# Shaping a minibinder against an archaeal CopG/Arc/MetJ family regulator

The starting design was a 94-residue minibinder with four helices and a C-terminal loop, modelled against an archaeal transcriptional regulator of the CopG/Arc/MetJ family.

Target sequence: MGSKIPATEFEQIQRLVEAGVYLNTSDFVRDAIRDKLASIKVIKYRDVDYNTAKKEVSGYFQSRGEAYPSDASEDLELDYDLVAEITEELRREGRLEVI

Starting binder sequence: SDNSPAAQLANAAHQYLVSFAEKLKADPGYEVSDKDEDEVLQLALIHAINNKVALSFIRDQLEAAKTKKERKEAIRRIAKILALNPGVFVKGSQ

Co-folded model of the target and the binder:
């Protein structure tokens, strides 16, 4: 046994490994994840400045009410990390909430 | 709200990524170990398993990393970004 994760997190991970999910990563399970990554089409995204993207993301959630940041990224064709940073800023401003 | 084993795993993976991102913020000199890299990557993939744009982001970060130093920086960015967006609904407010 190598170094330990803190006991509470380790116990959560172990329960999930026992439920047959990925953390005790056999090569077979790891290969299945890698195959899933290889099969995902790259989302083409736009080169827009931050302020324009922020207005678009804000309007997206105003009109949709509830959505994942990934929905905004796909529908607006904006980079996922850009959308992630924008939604965090909007959350800090009180304009979005995480549920 | 989803009690399936997959949802519980995704939430636990997110909690780990949040904790890791907080550690990085609290200690800017912390060096990402090989063990950290393995754990963060596995949990990031589990967290993002049903989120193809997040998976694509993870792949792009790893493919862009050509050196060990760049790979450690990719791991830091993957943890930071995924910690910000937990995969739960982001509700519009005023």
């Amino acid at each position: 046994m190598g170094s330990k994760i803190p006991a509470t997190e380790f116990e959560q991970i172990q329960r999930l490994v026992e439920a047959g999910v990925y953390l005790n990563t056999s090569d077979f399970v790891r290969d299945a994840i890698r195959d899933k990554l290889a099969s995902i089409k790259v989302i083409k995204y736009r080169d827009v400045d931050y302020n324009t993207a922020k207005k678009e993301v804000s309007g997206y959630f105003q009109s949709r009410g509830e959505a994942y940041p990934s929905d905004a990224s796909e529908d607006l064709e904006l980079d996922y990390d850009l959308v992630a940073e924008i939604t965090e800023e909007l959350r800090r401003e009180g304009r979005l909430e995480v549920i | 709200s989803d009690n399936s084993p997959a949802a519980q795993l995704a939430n636990a993976a997110h909690q780990y990524l949040v904790s890791f991102a907080e550690k990085l913020k609290a200690d800017p000199g912390y060096e990402v170990s090989d063990k950290d890299e393995d754990e963060v990557l596995q949990l990031a993939l589990i967290h993002a398993i049903n989120n193809k744009v997040a998976l694509s982001f993870i792949r792009d970060q790893l493919e862009a990393a050509k050196t060990k130093k760049e790979r450690k920086e990719a791991i830091r960015r993957i943890a930071k970004i995924l910690a910000l967006n937990p995969g739960v609904f982001v509700k519009g407010s005023q």

Binder helix 2 rested against target T25 and I33. Helix 3 laid L55 against target L37 and I40 and gathered V53, A54 and F57 around target Y80. From helix 4, R77 formed salt bridges with target D81 and E85, and the loop beyond reached target P69, V98 and I99.

All structures and binding effects described here were predicted by computation, not measured. Each candidate was made from the parent sequence, meaning the best design up to that point, and compared with it.

## 1. K91P

Per the model, K91P probably enhanced recognition of the target. In the binder's terminal loop, lysine had only grazed target G65, R95, L96 and E97, whereas proline settled against target Q62 and G65. Proline restricts backbone motion, which may have lowered the cost of ordering the loop. The mutation was carried forward.

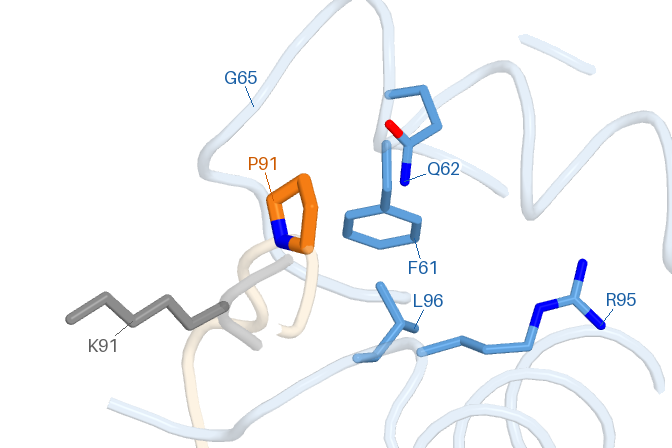
K91P, with the old binder laid onto the new pose, showing the old side chain in gray, the new one in orange and target F61, Q62, G65, R95 and L96 in blue. Dashes in these pictures mark polar contacts in a single prediction; a bond that most other predictions lack is treated as absent in the text.

## 2. G87K and F89R

The binder with G87K and F89R was expected to bind more avidly than the parent sequence. Glycine had scarcely met the target, but K87 formed a salt bridge with target E66, lay against target A67, Y68 and I99, and made a backbone hydrogen bond with I99. F89 had occupied a largely hydrophobic patch including target F61, P69 and V98, its backbone bonded to target A67. R89 instead engaged target E97 through both a salt bridge and a backbone bond.

The pose shifted, with binder N85 gaining hydrogen bonds to target S70 and binder V88 taking over the bond to target A67. The loop had apparently slipped by one residue, placing basic side chains beside acidic ones. Neither mutation could be credited alone, and both were kept.

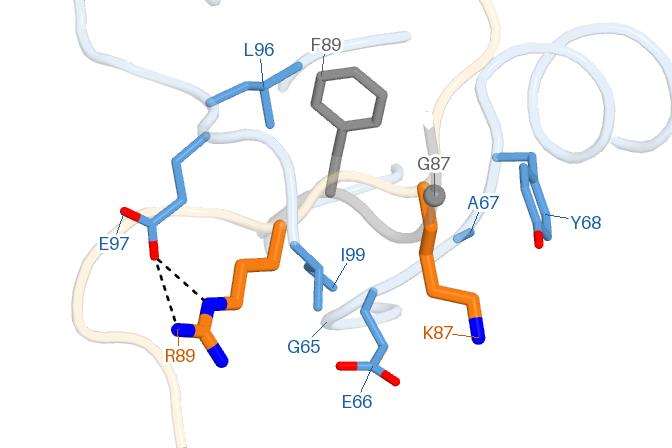
G87K and F89R beside target E66, A67, Y68, E97 and I99.

## 3. V90R

Giving the binder V90R produced essentially no change in predicted binding. Arginine lay against target F61 and Q62 as valine had, suggesting that its aliphatic stem could serve the same purpose in the loop. Binder P91 lost contact with target E97, and the parent sequence stood.

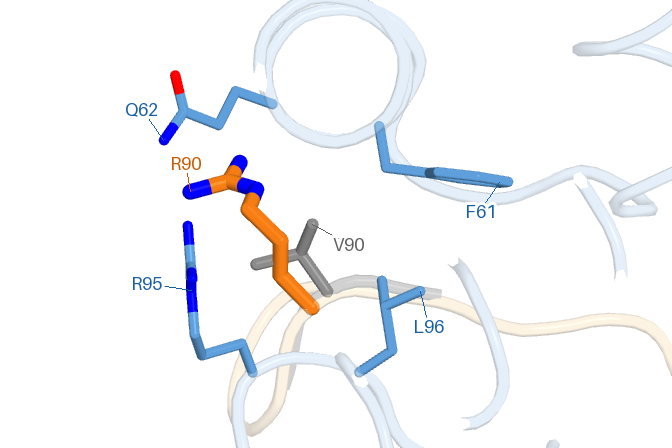
V90R near target F61, Q62, R95 and L96.

## 4. V90A

For candidate V90A, computed affinity was similar to that of the parent sequence. Alanine only brushed target F61 and Q62, and binder L9 lost contact with target L16. Since both a longer and a shorter side chain were tolerated, packing at position 90 probably contributed little. Valine was retained.

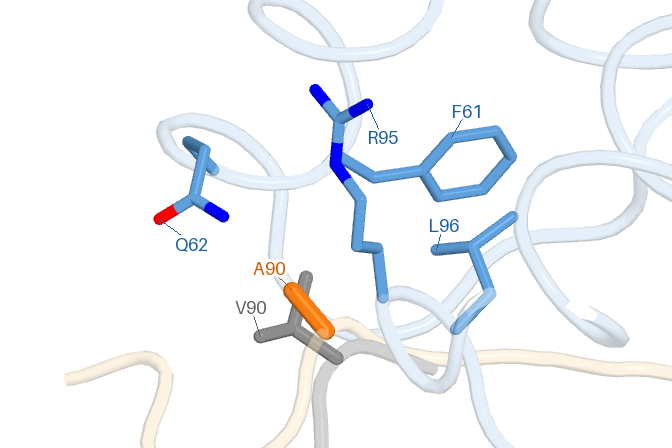
V90A with target F61, Q62, R95 and L96.

## 5. V88L

When V88L was evaluated, it gave a predicted tighter binder than the parent sequence. The loop valine had contacted target F61, L96, E97 and V98. Leucine gave up E97 but reached target P69 and T87, preserving the backbone bond to target A67. Its extra carbon plausibly filled more of the patch that binder F89 had vacated. V88L joined the parent sequence.

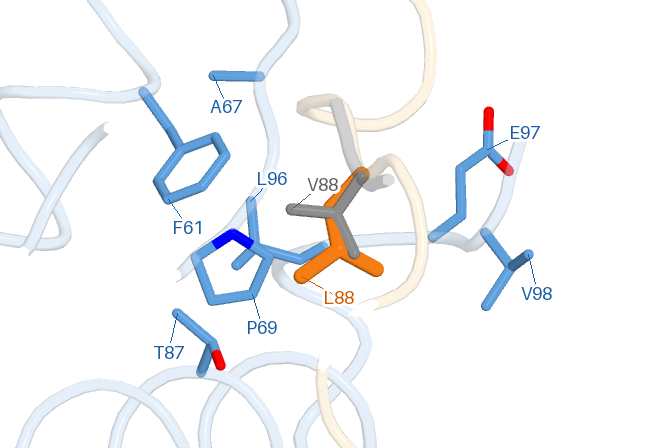
V88L among target F61, A67, P69, T87, L96 and V98.

## 6. L45Y and N85V

Per the model, L45Y with N85V probably impaired recognition severely. On helix 2, tyrosine contacted target I33 just as leucine had. In the loop, valine stayed against target P69 and Y80 but lost asparagine's hydrogen bonds to the side chain and backbone of target S70. The pose moved, and binder R59 lost its bond to the backbone of target I40.

Removing a polar anchor was a plausible cause, although tyrosine's bulk could also have contributed. Both mutations were discarded.

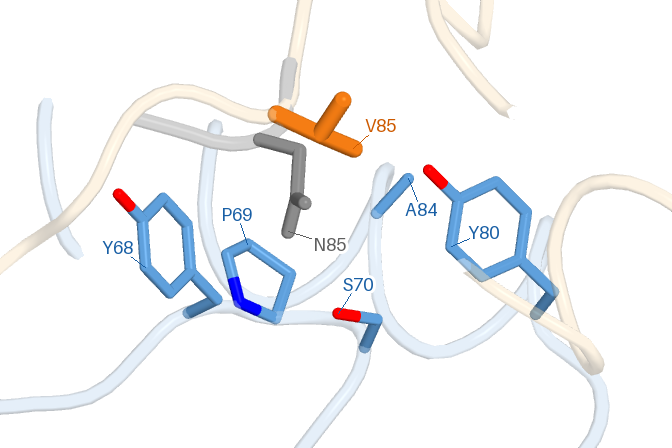
N85V beside target Y68, P69, S70 and Y80.

## 7. R59H and R89E

The binder with R59H and R89E was expected to bind less avidly than the parent sequence. On helix 3, R59 had touched target L37 and hydrogen-bonded to the backbone of target I40, while the shorter histidine found no lasting contact. In the loop, E89 kept its backbone bond but replaced a salt bridge with negative charge close to target E66 and E97.

The pose shifted, and binder L55 left target L37 and I40. Repulsion, a loosened helix 3 or both could explain the result, and neither mutation was kept.

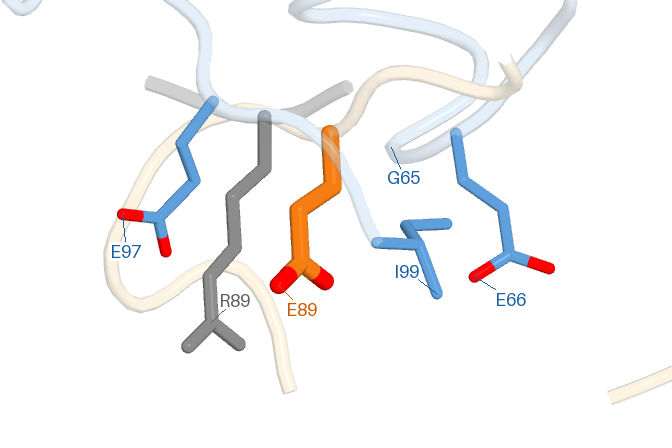
R89E near target G65, E66, E97 and I99.

## 8. N51D

Introducing N51D brought an improvement in predicted binding. In the loop before helix 3, asparagine had hydrogen-bonded to target S70 and E74, including the S70 backbone. Aspartate kept only the bond to the S70 side chain, while binder N85 gained one to target Y80. A carboxylate accepts hydrogen bonds well from serine, but the contacts did not clearly explain the gain. N51D was carried forward.

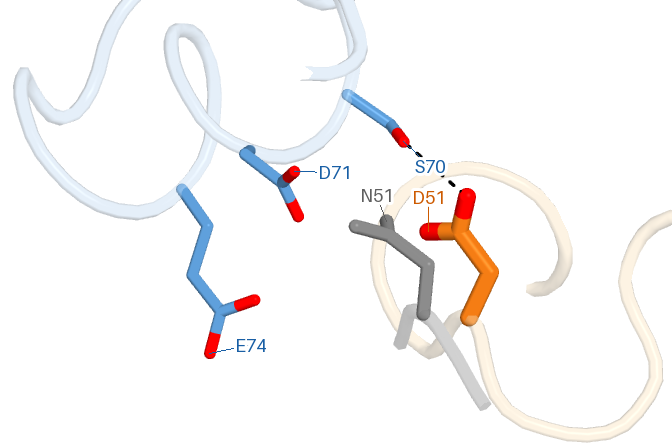
N51D beside target S70, D71 and E74.

## 9. L84N and P86V

For the candidate with L84N and P86V, computed affinity was lower than that of the parent sequence. At the end of helix 4, leucine's packing against target A84 and E88 gave way to a hydrogen bond with E88. Valine, like the loop proline, touched target V98, but binder V90 lost its backbone bond to target G65. Reduced nonpolar contact or a more flexible loop may have been responsible. The pair was dropped.

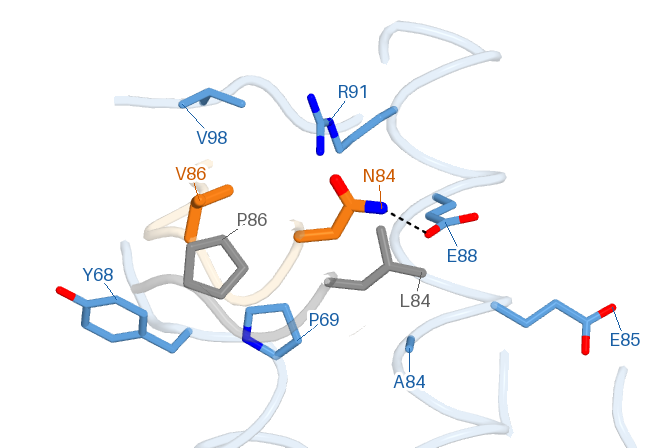
L84N and P86V with target P69, A84, E88 and V98.

## 10. R89S

Evaluation of R89S predicted a binder about as tight as the parent sequence. Serine lost the salt bridge to target E97 but preserved the backbone bond to it, along with contacts to target E66 and I99. The bridge therefore seemed dispensable in this loop arrangement. R89 stayed.

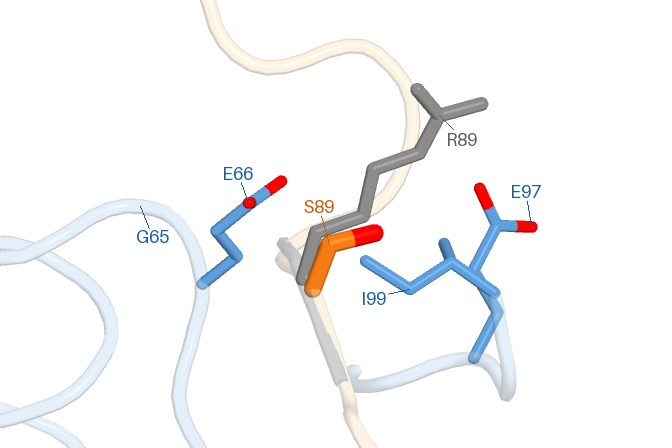
R89S beside target G65, E66, E97 and I99.

## 11. L9F and L43M

Per the model, L9F with L43M probably left recognition intact. On helix 1, leucine had skimmed target L16, and phenylalanine rested on target F10. On helix 2, methionine lost leucine's faint contact with target V17. Both sites appeared peripheral, though opposing effects could have cancelled. Neither mutation was adopted.

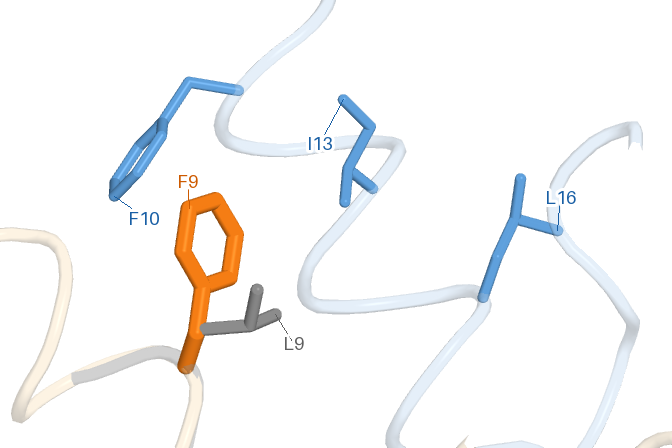
L9F near target F10, I13 and L16.

## 12. V53I

The binder with V53I was expected to bind about as avidly as the parent sequence. On helix 3, isoleucine retained valine's contacts with target E74 and Y80 and added target I43 and S70. There was apparently room for another carbon but little reward for supplying it, so valine remained.

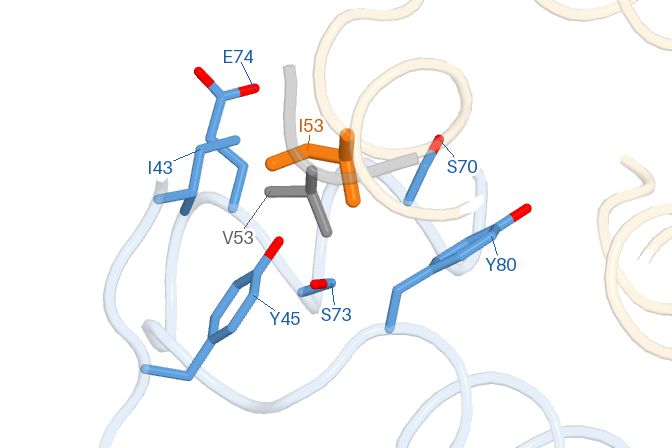
V53I among target I43, S70, E74 and Y80.

## 13. K80N and K87Y

Taking on K80N and K87Y made no appreciable change in predicted binding. On helix 4, K80 had hardly reached target E85, and asparagine made no stable contact. In the loop, tyrosine replaced the salt bridge to target E66 with a hydrogen bond, kept the backbone bond to target I99 and added contact with target A67. A neutral hydrogen-bonding side chain thus seemed adequate here. The parent sequence was unchanged.

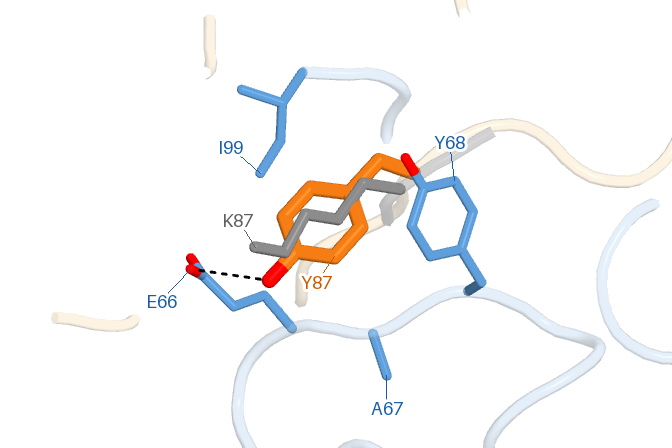
K87Y beside target E66, A67, Y68 and I99.

## 14. K52S and R89A

For the candidate with K52S and R89A, computed affinity resembled that of the parent sequence. Serine on helix 3 gave up a salt bridge to target E74, and alanine in the loop gave up another to target E97. The backbone bond to E97 survived, again suggesting that position 89 worked mainly through its main chain. Neither mutation was retained.

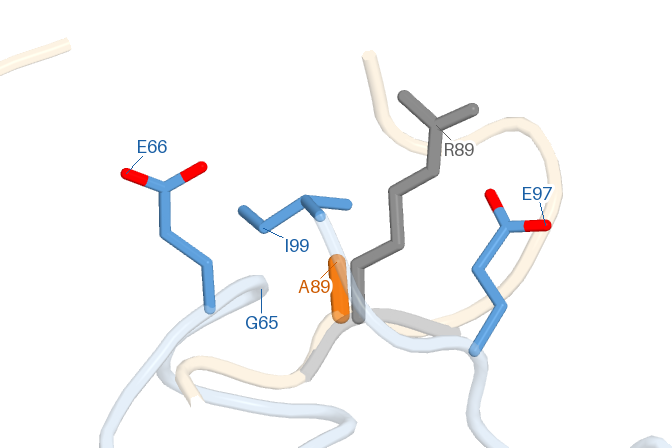
R89A with target G65, E66, E97 and I99.

## 15. R89Q

When R89Q was evaluated, the modelled binder was about as tight as the parent sequence. Glutamine preserved arginine's packing and backbone pairing and exchanged the salt bridge with target E97 for a hydrogen bond. This fitted the tolerance shown for other neutral residues here, and arginine was left in place.

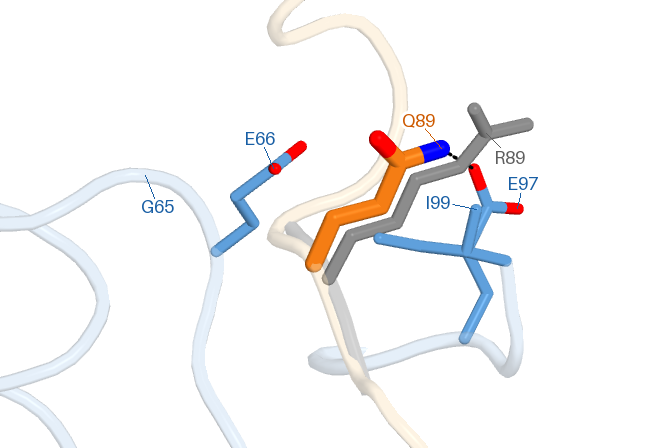
R89Q near target G65, E66, E97 and I99.

## 16. S93Y

Per the model, S93Y probably left recognition unaltered. Near the binder's C terminus, tyrosine lay against target G65, which serine had only grazed, and binder K80 gained a salt bridge with target E85. Chain ends are often mobile, which may have limited the value of the added packing. S93Y was set aside.

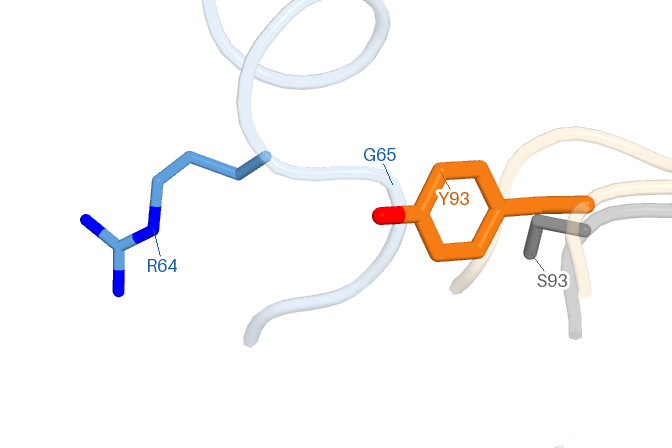
S93Y beside target R64 and G65.

## 17. A12L

The binder with A12L was expected to bind about as avidly as the parent sequence. On helix 1, glancing contacts with target I13 and L16 became equally light ones with target F10 and V17. Although binder L9 gained contact with target F10, the larger side chain probably buried little surface. Alanine was kept.

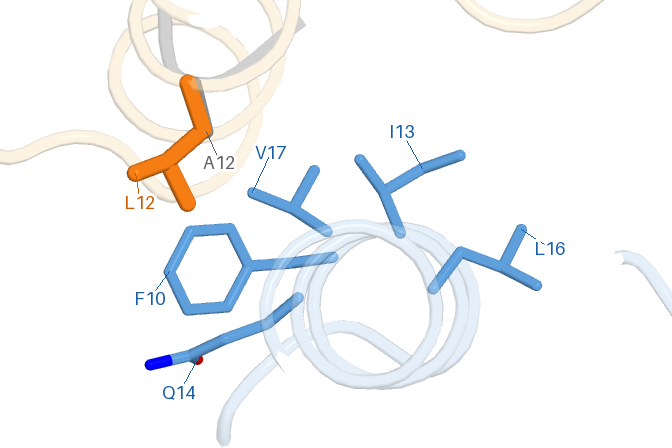
A12L near target F10, I13, L16 and V17.

## 18. N85E and K87E

Introducing N85E and K87E caused a large loss of predicted binding. In the loop, E85 maintained asparagine's hydrogen bonds to target S70 and Y80. E87 kept its backbone bond to target I99 but presented a like charge to target E66, formerly its salt-bridge partner. Binder I58 and R59 also lost contact with target L37.

Repulsion and the cost of stripping water from a carboxylate may have outweighed the surviving bonds, although the two mutations' effects were not separated. Both were rejected.

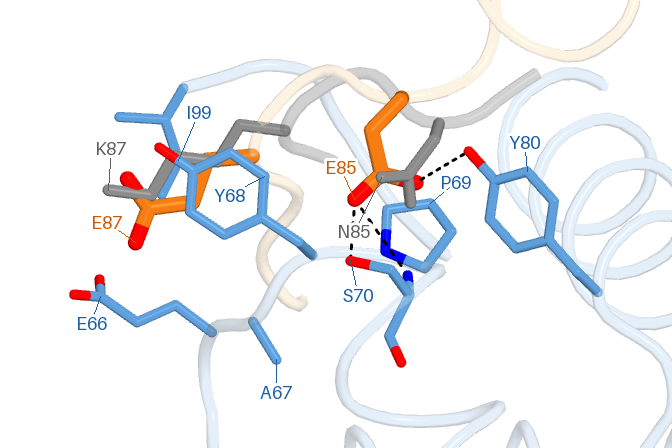
N85E and K87E with target E66, Y68, S70, Y80 and I99.

## 19. E39N

For candidate E39N, computed affinity was close to that of the parent sequence. On helix 2, glutamate had leaned on target V21, whereas asparagine had no persistent partner. That contact appeared to matter little, and the mutation was not carried forward.

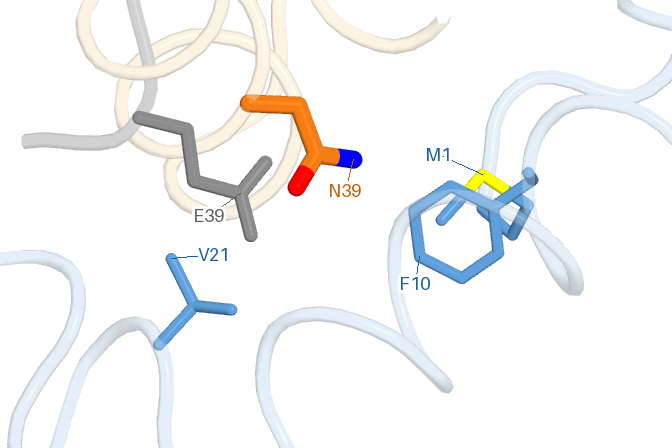
E39N with target M1, F10 and V21.

## The final design and what the target favored

The best design came from candidate 8 and combined N51D, G87K, V88L, F89R and K91P. It was predicted to bind far better than the starting design, with a confidently modelled interface.

Final binder sequence: SDNSPAAQLANAAHQYLVSFAEKLKADPGYEVSDKDEDEVLQLALIHAINDKVALSFIRDQLEAAKTKKERKEAIRRIAKILALNPKLRVPGSQ

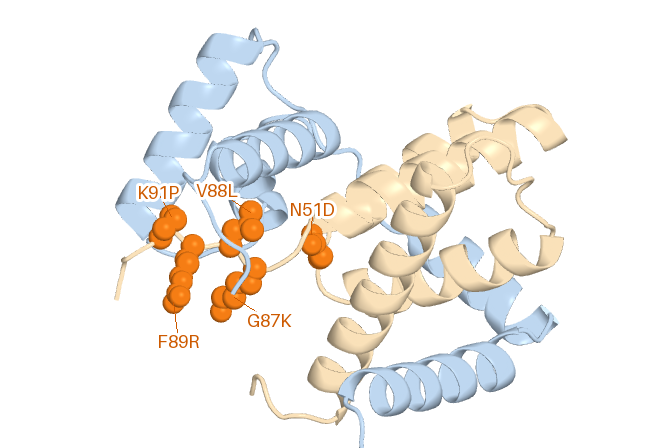
The final complex, with the target in pale blue, the binder in pale orange and side chains that differ from the start as orange spheres.

The predictions favored a terminal loop whose backbone paired with target G65, A67, E97 and I99. Within that loop, they preferred leucine to valine at 88, facing the hydrophobic patch around target F61, P69 and V98, and proline to lysine at 91. Binder position 87 suited lysine or tyrosine, each able to bond to target E66. Position 89 accepted arginine, serine, alanine or glutamine, and position 90 tolerated large and small side chains.

Around target S70, the favored binder residues were aspartate at 51 and the neutral, polar asparagine at 85. The helices supplied a nonpolar base, with V53, F57 and I81 on target Y80, L45 and L55 on target L37, and L84 on target A84, while the long R59 reached the backbone of target I40. Several of these were never varied, so their importance was inferred from structure alone.

The predictions argued against acidic residues at binder positions 85, 87 and 89, valine at 85, and giving up R59, L84 or P86, though each warning came from paired mutations. Extra bulk on helix 1 or near the C terminus brought no clear predicted benefit.